Q: The target is the energy transducer TonB from Allochromatium: MTALQRAIARHQHYPAGARRHGQTGVATLAFVIESDGRLSQIRLAQSSGHASLDQAALQALARLGRFDPIPKSIGRSRWSLRIPIRFDLK

The starting antibody Fv, with heavy chain (HC) and light chain (LC) each numbered sequentially, is: VH: QVQLQQSGPGLVKPSGTLSLTCAVSGASIERYYYFSWVRQSPGRGLEWIGGIFPSGRAFYSPSLKSRVTMSVDQPKNQFSLHLTSVTAADTAVYYCARQGASGDYWGQGTLVTVSS VL: DIQLTQSPSSLSVSVGDRVTITCRASQAIDNNFAWYQQKPGKAPKLLLYAVSLLDSGVPSRFSGSGSGTDFTLTISSLQPEDFATYYCQHNGKTTFFGGGTKVEIK

Predicted complex (target, then binder):
Amino acid sequence: MTALQRAIARHQHYPAGARRHGQTGVATLAFVIESDGRLSQIRLAQSSGHASLDQAALQALARLGRFDPIPKSIGRSRWSLRIPIRFDLK
Amino acid sequence: QVQLQQSGPGLVKPSGTLSLTCAVSGASIERYYYFSWVRQSPGRGLEWIGGIFPSGRAFYSPSLKSRVTMSVDQPKNQFSLHLTSVTAADTAVYYCARQGASGDYWGQGTLVTVSS
Amino acid sequence: DIQLTQSPSSLSVSVGDRVTITCRASQAIDNNFAWYQQKPGKAPKLLLYAVSLLDSGVPSRFSGSGSGTDFTLTISSLQPEDFATYYCQHNGKTTFFGGGTKVEIK
Repeated sequence: MTALQRAIARHQHYPAGARRHGQTGVATLAFVIESDGRLSQIRLAQSSGHASLDQAALQALARLGRFDPIPKSIGRSRWSLRIPIRFDLK
Repeated sequence: QVQLQQSGPGLVKPSGTLSLTCAVSGASIERYYYFSWVRQSPGRGLEWIGGIFPSGRAFYSPSLKSRVTMSVDQPKNQFSLHLTSVTAADTAVYYCARQGASGDYWGQGTLVTVSS
Repeated sequence: DIQLTQSPSSLSVSVGDRVTITCRASQAIDNNFAWYQQKPGKAPKLLLYAVSLLDSGVPSRFSGSGSGTDFTLTISSLQPEDFATYYCQHNGKTTFFGGGTKVEIK
């Protein structure tokens, strides 16, 4: 698991209603890491099948807010990413 | 629990260097955290000085960029601020912070007075 | 550079009042926007981030809204512990704070 995925997981929470109803899935988020590390253009690229899980995924990224930006040696100032956010029970 | 403890001298002579250190306890300084310095003065309110990632990558306020340096000492779990060529306008309470979207943690504040 | 203008600069209010504080940006900004509370002698405390998301442990009487250039903090029914100074912040490439709004007892 990448450092970014671990960082996102620290801010992830399972919605109580979704847990109670046994809802699971994977929400895929798209976003940009700016040259100063800010996370921008956060959007849902693929739904988990459940609106509450999709919102929880978006909030996890909003809570993280920043991540160490890509090295200048890669020749890009910005990095577009897609990250799966998994919601499993047990 | 995460705590930030500031240290450094509270009095600096004009044209000297202001140096402050922030020690983090209750968590390691991990790669994805962003640490910043903010100052507050009665006439100017809150002012962001800069921020730094544990990798050493730093970003500074444009108005202070020529005089400011930040660093991280990962083995000591500390990060530091240096501001050169100080004047009376740099008199303020200085805060360190771990900045992210959640779990925002601040140091206790250090009054630094620039006076001869 | 982005300037954040808070209004009002101070309020005299009573416990139970609805309080509205505004923050206007000099140009349109994204939702990387926060509100802080500060009491005398203390560091600022995060209340809201991403415009409208409450920080852990912040009471639901606090709410935030806005987009573009206009942002609002609302306290639905002021409590005694809410007398403080409030600051808006945008975390752009450079971080900017508003000038503050002092909420004090009438």

A: Every structure and binding effect described here is predicted by a model, not measured in a laboratory.

Q: Does HC Y32R/Y34K/F53D sacrifice binding strength?

A: Yes, predicted strength falls sharply. In the baseline, HC Y32 lies against target A7, R10, L64 and F67, HC Y34 against target R66, and HC F53 along target R66 to P69. The mutant has no reliable pose, plausibly because charges replace three packing rings.

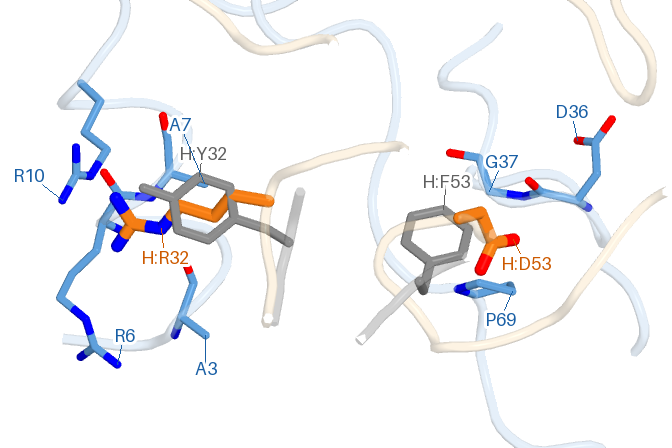
HC Y32R/F53D overlaid on the earlier pose near target A7, R10 and P69, with old side chains gray, new ones orange and target residues blue. Here and below, any dashes link polar atoms that lie close in one sampled model; only those that persist from model to model count as bonds in the text.

Q: Is HC R31H/F53V with LC K93D likely to gain or lose affinity?

A: Likely to lose a great deal. HC R31 rests on target F67, while LC K93 only grazes target D36 and R38. Valine may be too small to replace the HC F53 ring, but the mutant cannot be placed with confidence.

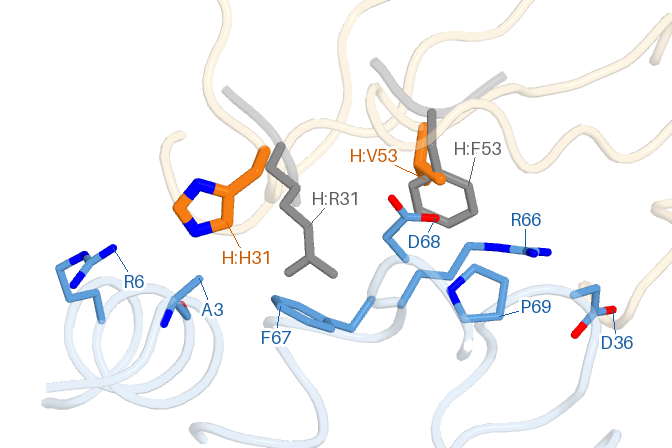
HC R31H/F53V overlaid on the earlier pose near target R66 to P69.

Q: Does HC Y32L/Y34R/A101D favour or disfavour binding?

A: It disfavours predicted binding, and its pose is uncertain. Leucine cannot reproduce the hydrogen bond from HC Y32 to target R10, and arginine at HC 34 could repel target R66. HC A101, which touches target R63, also changes, so the blame is unclear.

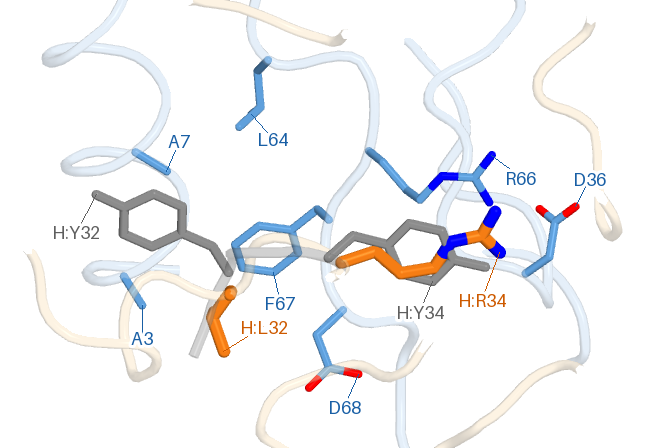
HC Y32L/Y34R near target A7, L64, R66 and F67.

Q: Does HC R57N/G100W with LC Y49H cost binding strength?

A: Yes, modelled strength drops, with no dependable pose. HC R57 forms a salt bridge with target D68 and bonds to the backbone of target P69 and I70; asparagine probably falls short. Tryptophan adds bulk near target R63 and L64, and histidine shrinks the LC ring resting on target R63.

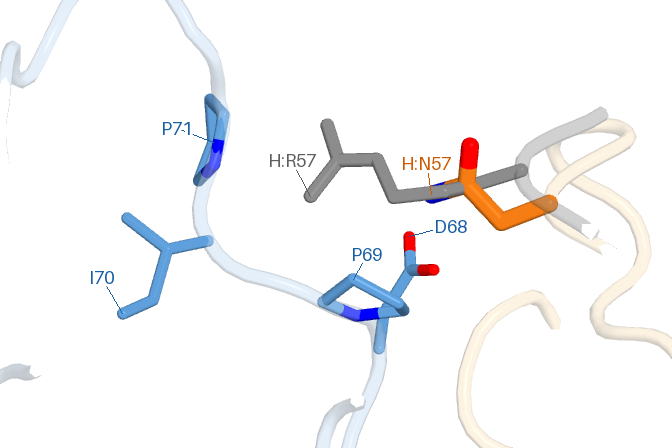
HC R57N near target D68 to P71.

Q: What is the outlook for affinity with LC N32H?

A: A likely gain, and it becomes the baseline. In CDR-L1, asparagine scarcely reaches target R38 and L39. Histidine packs against target R38 and hydrogen-bonds to the backbone of target L39 and G65, so a larger polar ring appears to fill a gap.

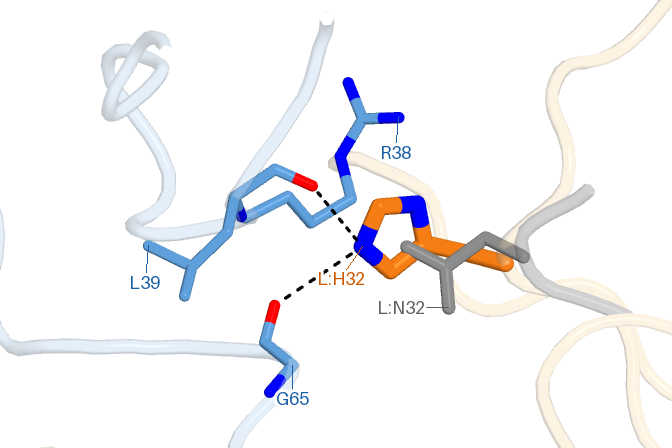
LC N32H near target R38, L39 and G65.

Q: Is binding favoured or disfavoured by HC Y34E with LC D30W/K93N?

A: Strongly disfavoured in the prediction, with no trustworthy pose. The swaps remove the ring on target R66, the acid paired with target R38, and a lysine now touching target D36. Any of these could matter.

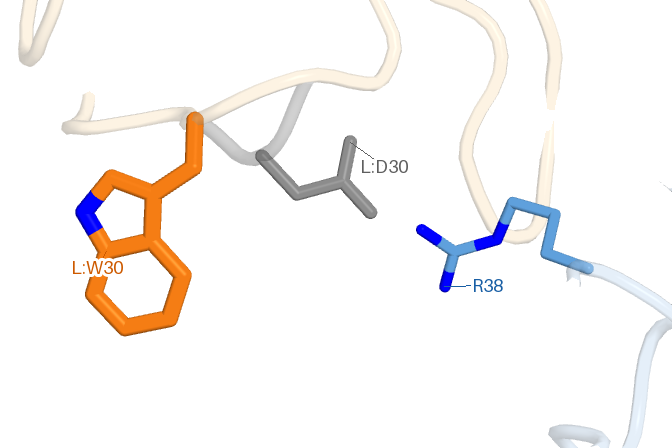
LC D30W overlaid on the earlier pose near target R38.

Q: Does HC R57V sacrifice strength?

A: Yes, a large loss is predicted from this swap alone. The CDR-H2 arginine lies on target P69 and bonds to the backbone of target I70. The new pose is unresolved, but valine has neither that reach nor a side-chain hydrogen-bond donor.

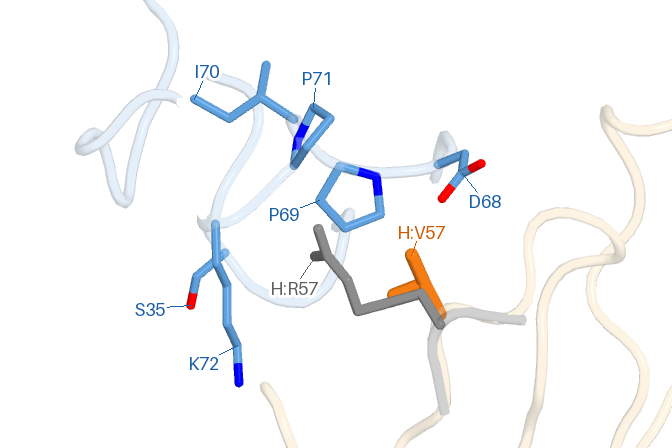
HC R57V overlaid on the earlier pose near target P69 and I70.

Q: Should HC R31G/S55D with LC Y49W gain or lose affinity?

A: It is expected to lose heavily and has no settled pose. In this baseline, HC R31 pairs with target D68 and HC S55 hydrogen-bonds to it. Removing the positive charge while adding a negative one may repel that aspartate. The bulkier LC ring beside target R63 could also contribute.

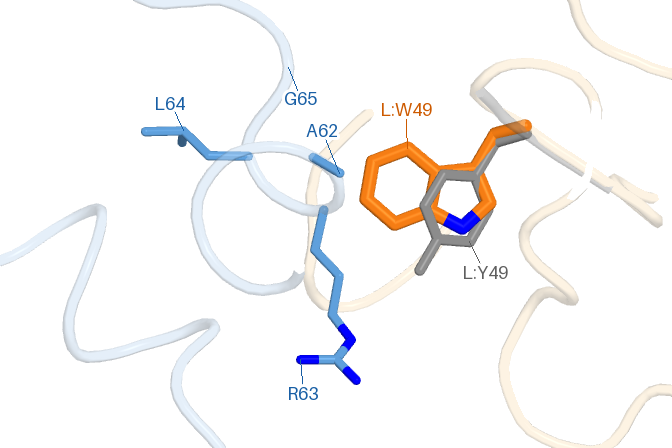
LC Y49W overlaid on the earlier pose near target A62 to G65.

Q: How does HC R31S/F53Y with LC D55E affect binding?

A: It favours predicted binding, and all three swaps carry forward. HC Y53 adds hydrogen bonds to target R66 and the backbone of target D36, where phenylalanine only packs. HC S31 gives up the salt bridge to target D68, and LC 55 has no lasting contact either way. HC R57 also reaches target S35 and K72. The new hydroxyl is a plausible cause, though not isolated.

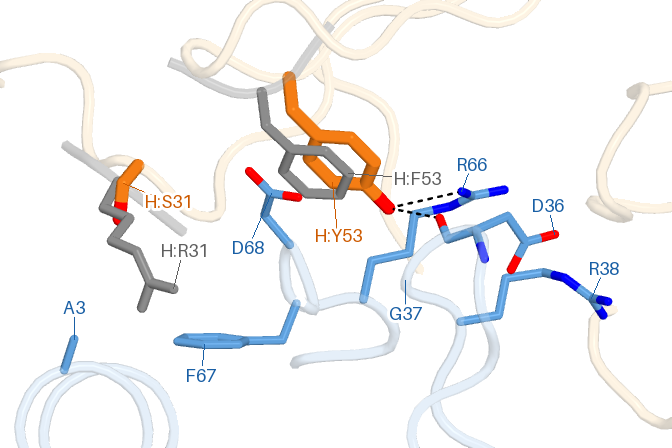
HC R31S/F53Y near target D36, R66 and D68.

Q: Does HC F59Y/A101G/S102G give up strength?

A: No, computed strength improves, making this the baseline. HC G101 trades side-chain packing on target R63 for backbone hydrogen bonds to target R63 and L64, while HC G102 keeps its backbone bond to target R63. Glycines may let CDR-H3 settle closer to this helix end. HC 59 touches target D36 with either ring.

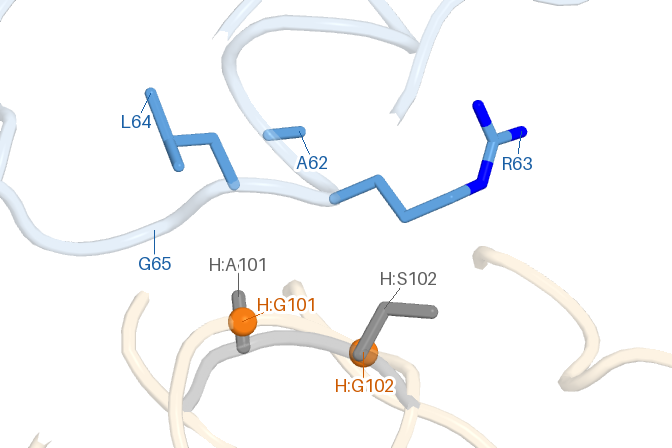
HC A101G/S102G near target R63 and L64.

Q: Which way is affinity likely to move with HC Y53F/Y59F/Q99G?

A: Likely down. HC F53 still packs but loses the hydrogen bonds to target D36 and R66. HC F59 stays on target D36, and HC 99 loses a faint contact with target R66. HC G101 no longer bonds to target L64, and a new salt bridge from HC D104 to target R63 apparently does not compensate.

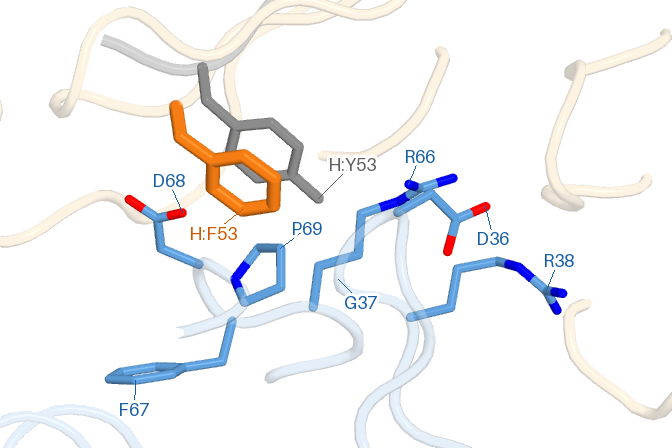
HC Y53F near target D36 and R66 to P69.

Q: Does HC Y53F/G101A with LC H32N help or hinder binding?

A: It greatly hinders modelled binding. HC F53 retains only target P69, and LC N32 loses its hold on target R38 and L39. HC A101 keeps both backbone bonds, which points toward the other two reversions.

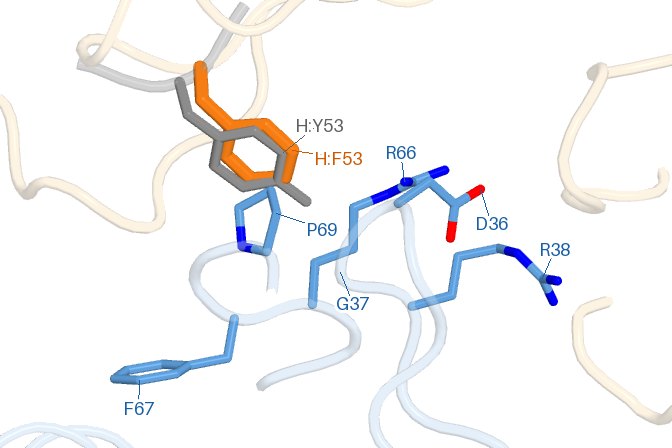
HC Y53F near target D36, R66 and P69.

Q: Does LC K93R sacrifice strength?

A: No, predicted strength is about preserved, and the baseline stays. Lysine only brushes target D36 and R38, whereas arginine hydrogen-bonds to target S35. An extra bond at the rim may be worth little when water can supply the same.

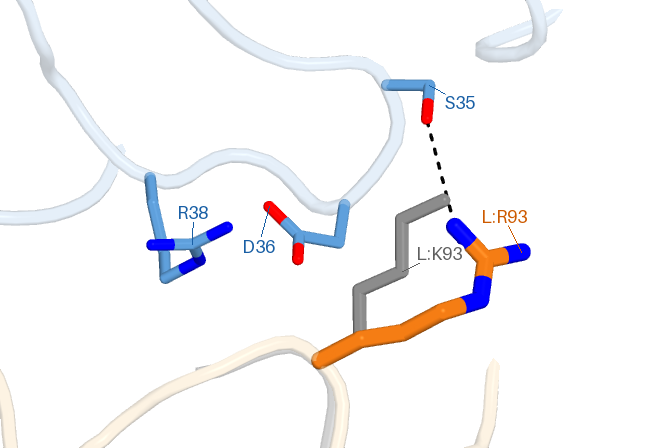
LC K93R near target S35, D36 and R38.

Q: Is affinity likely to rise or fall with HC G101Y and LC N91D/K93E?

A: Likely to fall. LC D91 turns a slight contact into a salt bridge with target R66, but LC E93, despite a backbone bond, brings like charge close to target D36. HC Y101 packs on target R63 and loses the bond to target L64. These costs seem to outweigh the new pairing.

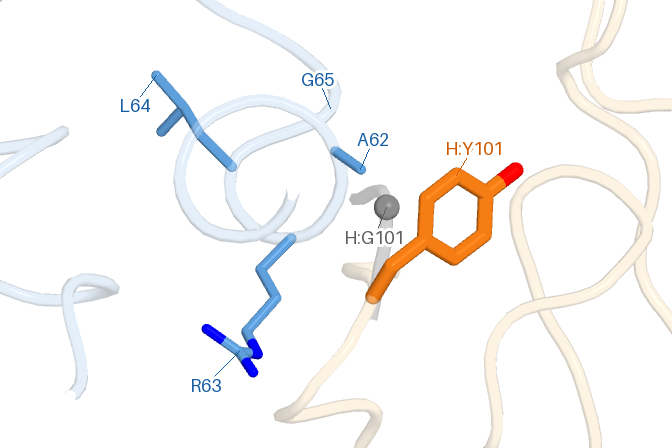
HC G101Y near target R63 and L64.

Q: Does HC Y32L/Y53G with LC L53V favour binding?

A: It strongly disfavours binding in the model. HC L32 keeps none of the tyrosine's contacts, HC G53 hardly reaches target D68 and P69, and LC V53 leaves target Q59. The salt bridge from HC E30 to target R10 also goes. Smaller side chains appear to leave the interface underfilled.

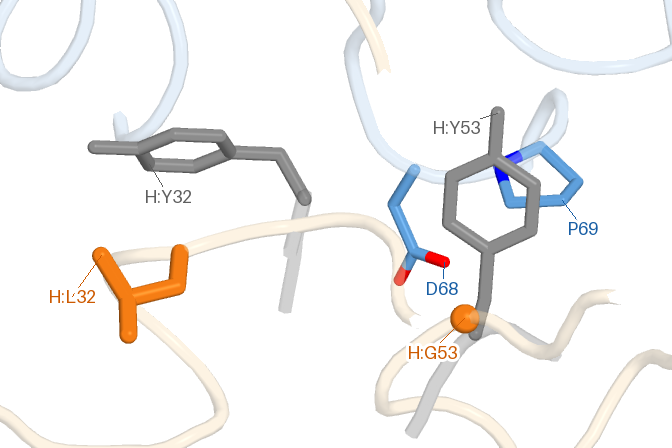
HC Y32L/Y53G near target D68 and P69, with the old binder overlaid on the new pose.

Q: Is strength sacrificed by HC G101Q/G102E with LC N91E?

A: Yes, the predicted loss is large and the pose doubtful. Long side chains may crowd CDR-H3 where its backbone meets target R63 and L64. The added acid near target R38 and R66 cannot be judged separately.

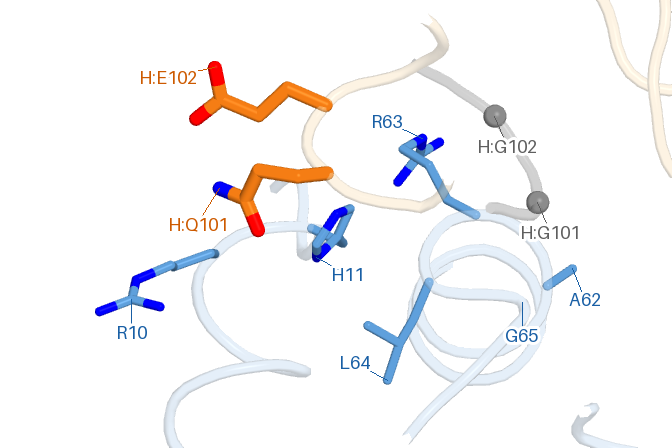
HC G101Q/G102E overlaid on the earlier pose near target R63 and L64.

Q: Would HC Y34T gain or lose affinity?

A: It is likely to lose. Threonine barely reaches target R66, where the tyrosine packs. HC E30 also loses its salt bridge to target R10, HC Y32 its packing on target F67, and HC Y53 its packing on target D36, suggesting that the ring supports its neighbours.

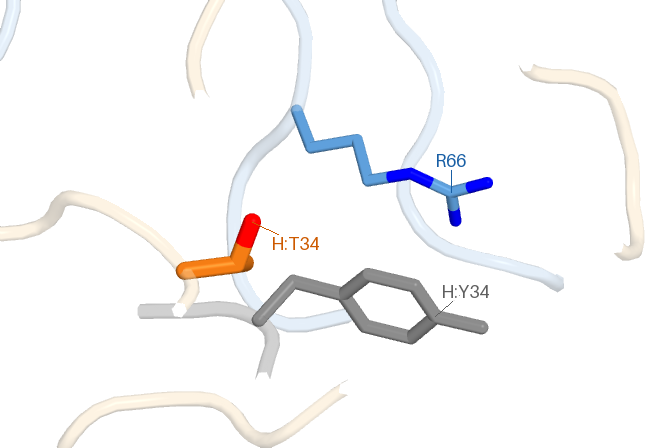
HC Y34T near target R66.

Q: Which design comes out best?

A: The baseline carrying HC R31S/F53Y/F59Y/A101G/S102G and LC N32H/D55E. It is predicted to bind far better than the start, with a confidently modelled interface: VH: QVQLQQSGPGLVKPSGTLSLTCAVSGASIESYYYFSWVRQSPGRGLEWIGGIYPSGRAYYSPSLKSRVTMSVDQPKNQFSLHLTSVTAADTAVYYCARQGGGGDYWGQGTLVTVSS VL: DIQLTQSPSSLSVSVGDRVTITCRASQAIDNHFAWYQQKPGKAPKLLLYAVSLLESGVPSRFSGSGSGTDFTLTISSLQPEDFATYYCQHNGKTTFFGGGTKVEIK

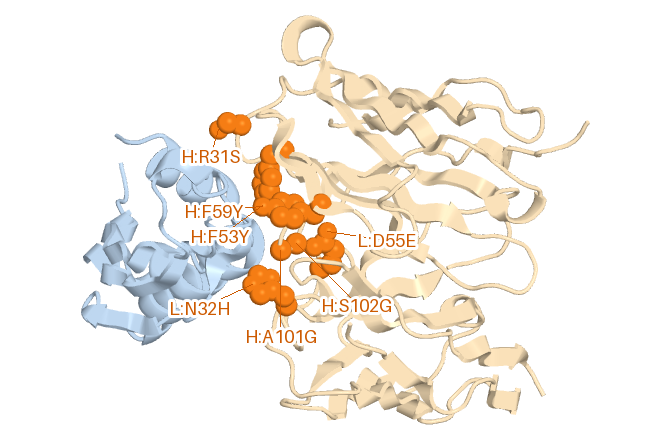
The final complex, with the target pale blue, the binder pale orange and side chains changed from the start as orange spheres.

Q: What does this target want from a binder?

A: The predictions favour rings that combine packing with hydrogen bonding: HC Y32 by target A7, R10, L64 and F67, HC Y53 between target D36 and R66, and LC H32 at target R38 and L39. Single swaps support LC H32, an aromatic HC Y34 against target R66, and the long donor side chain of HC R57 along the loop around target I70.

Grouped swaps suggest keeping HC 101 and 102 small, so that their backbone meets target R63 and L64. The best model also retains the salt bridges from HC E30 to target R10 and from LC D30 to target R38.

The predictions argue against shrinking or charging the central aromatics, adding bulk to the CDR-H3 tip, and placing acids beside target D36 or D68.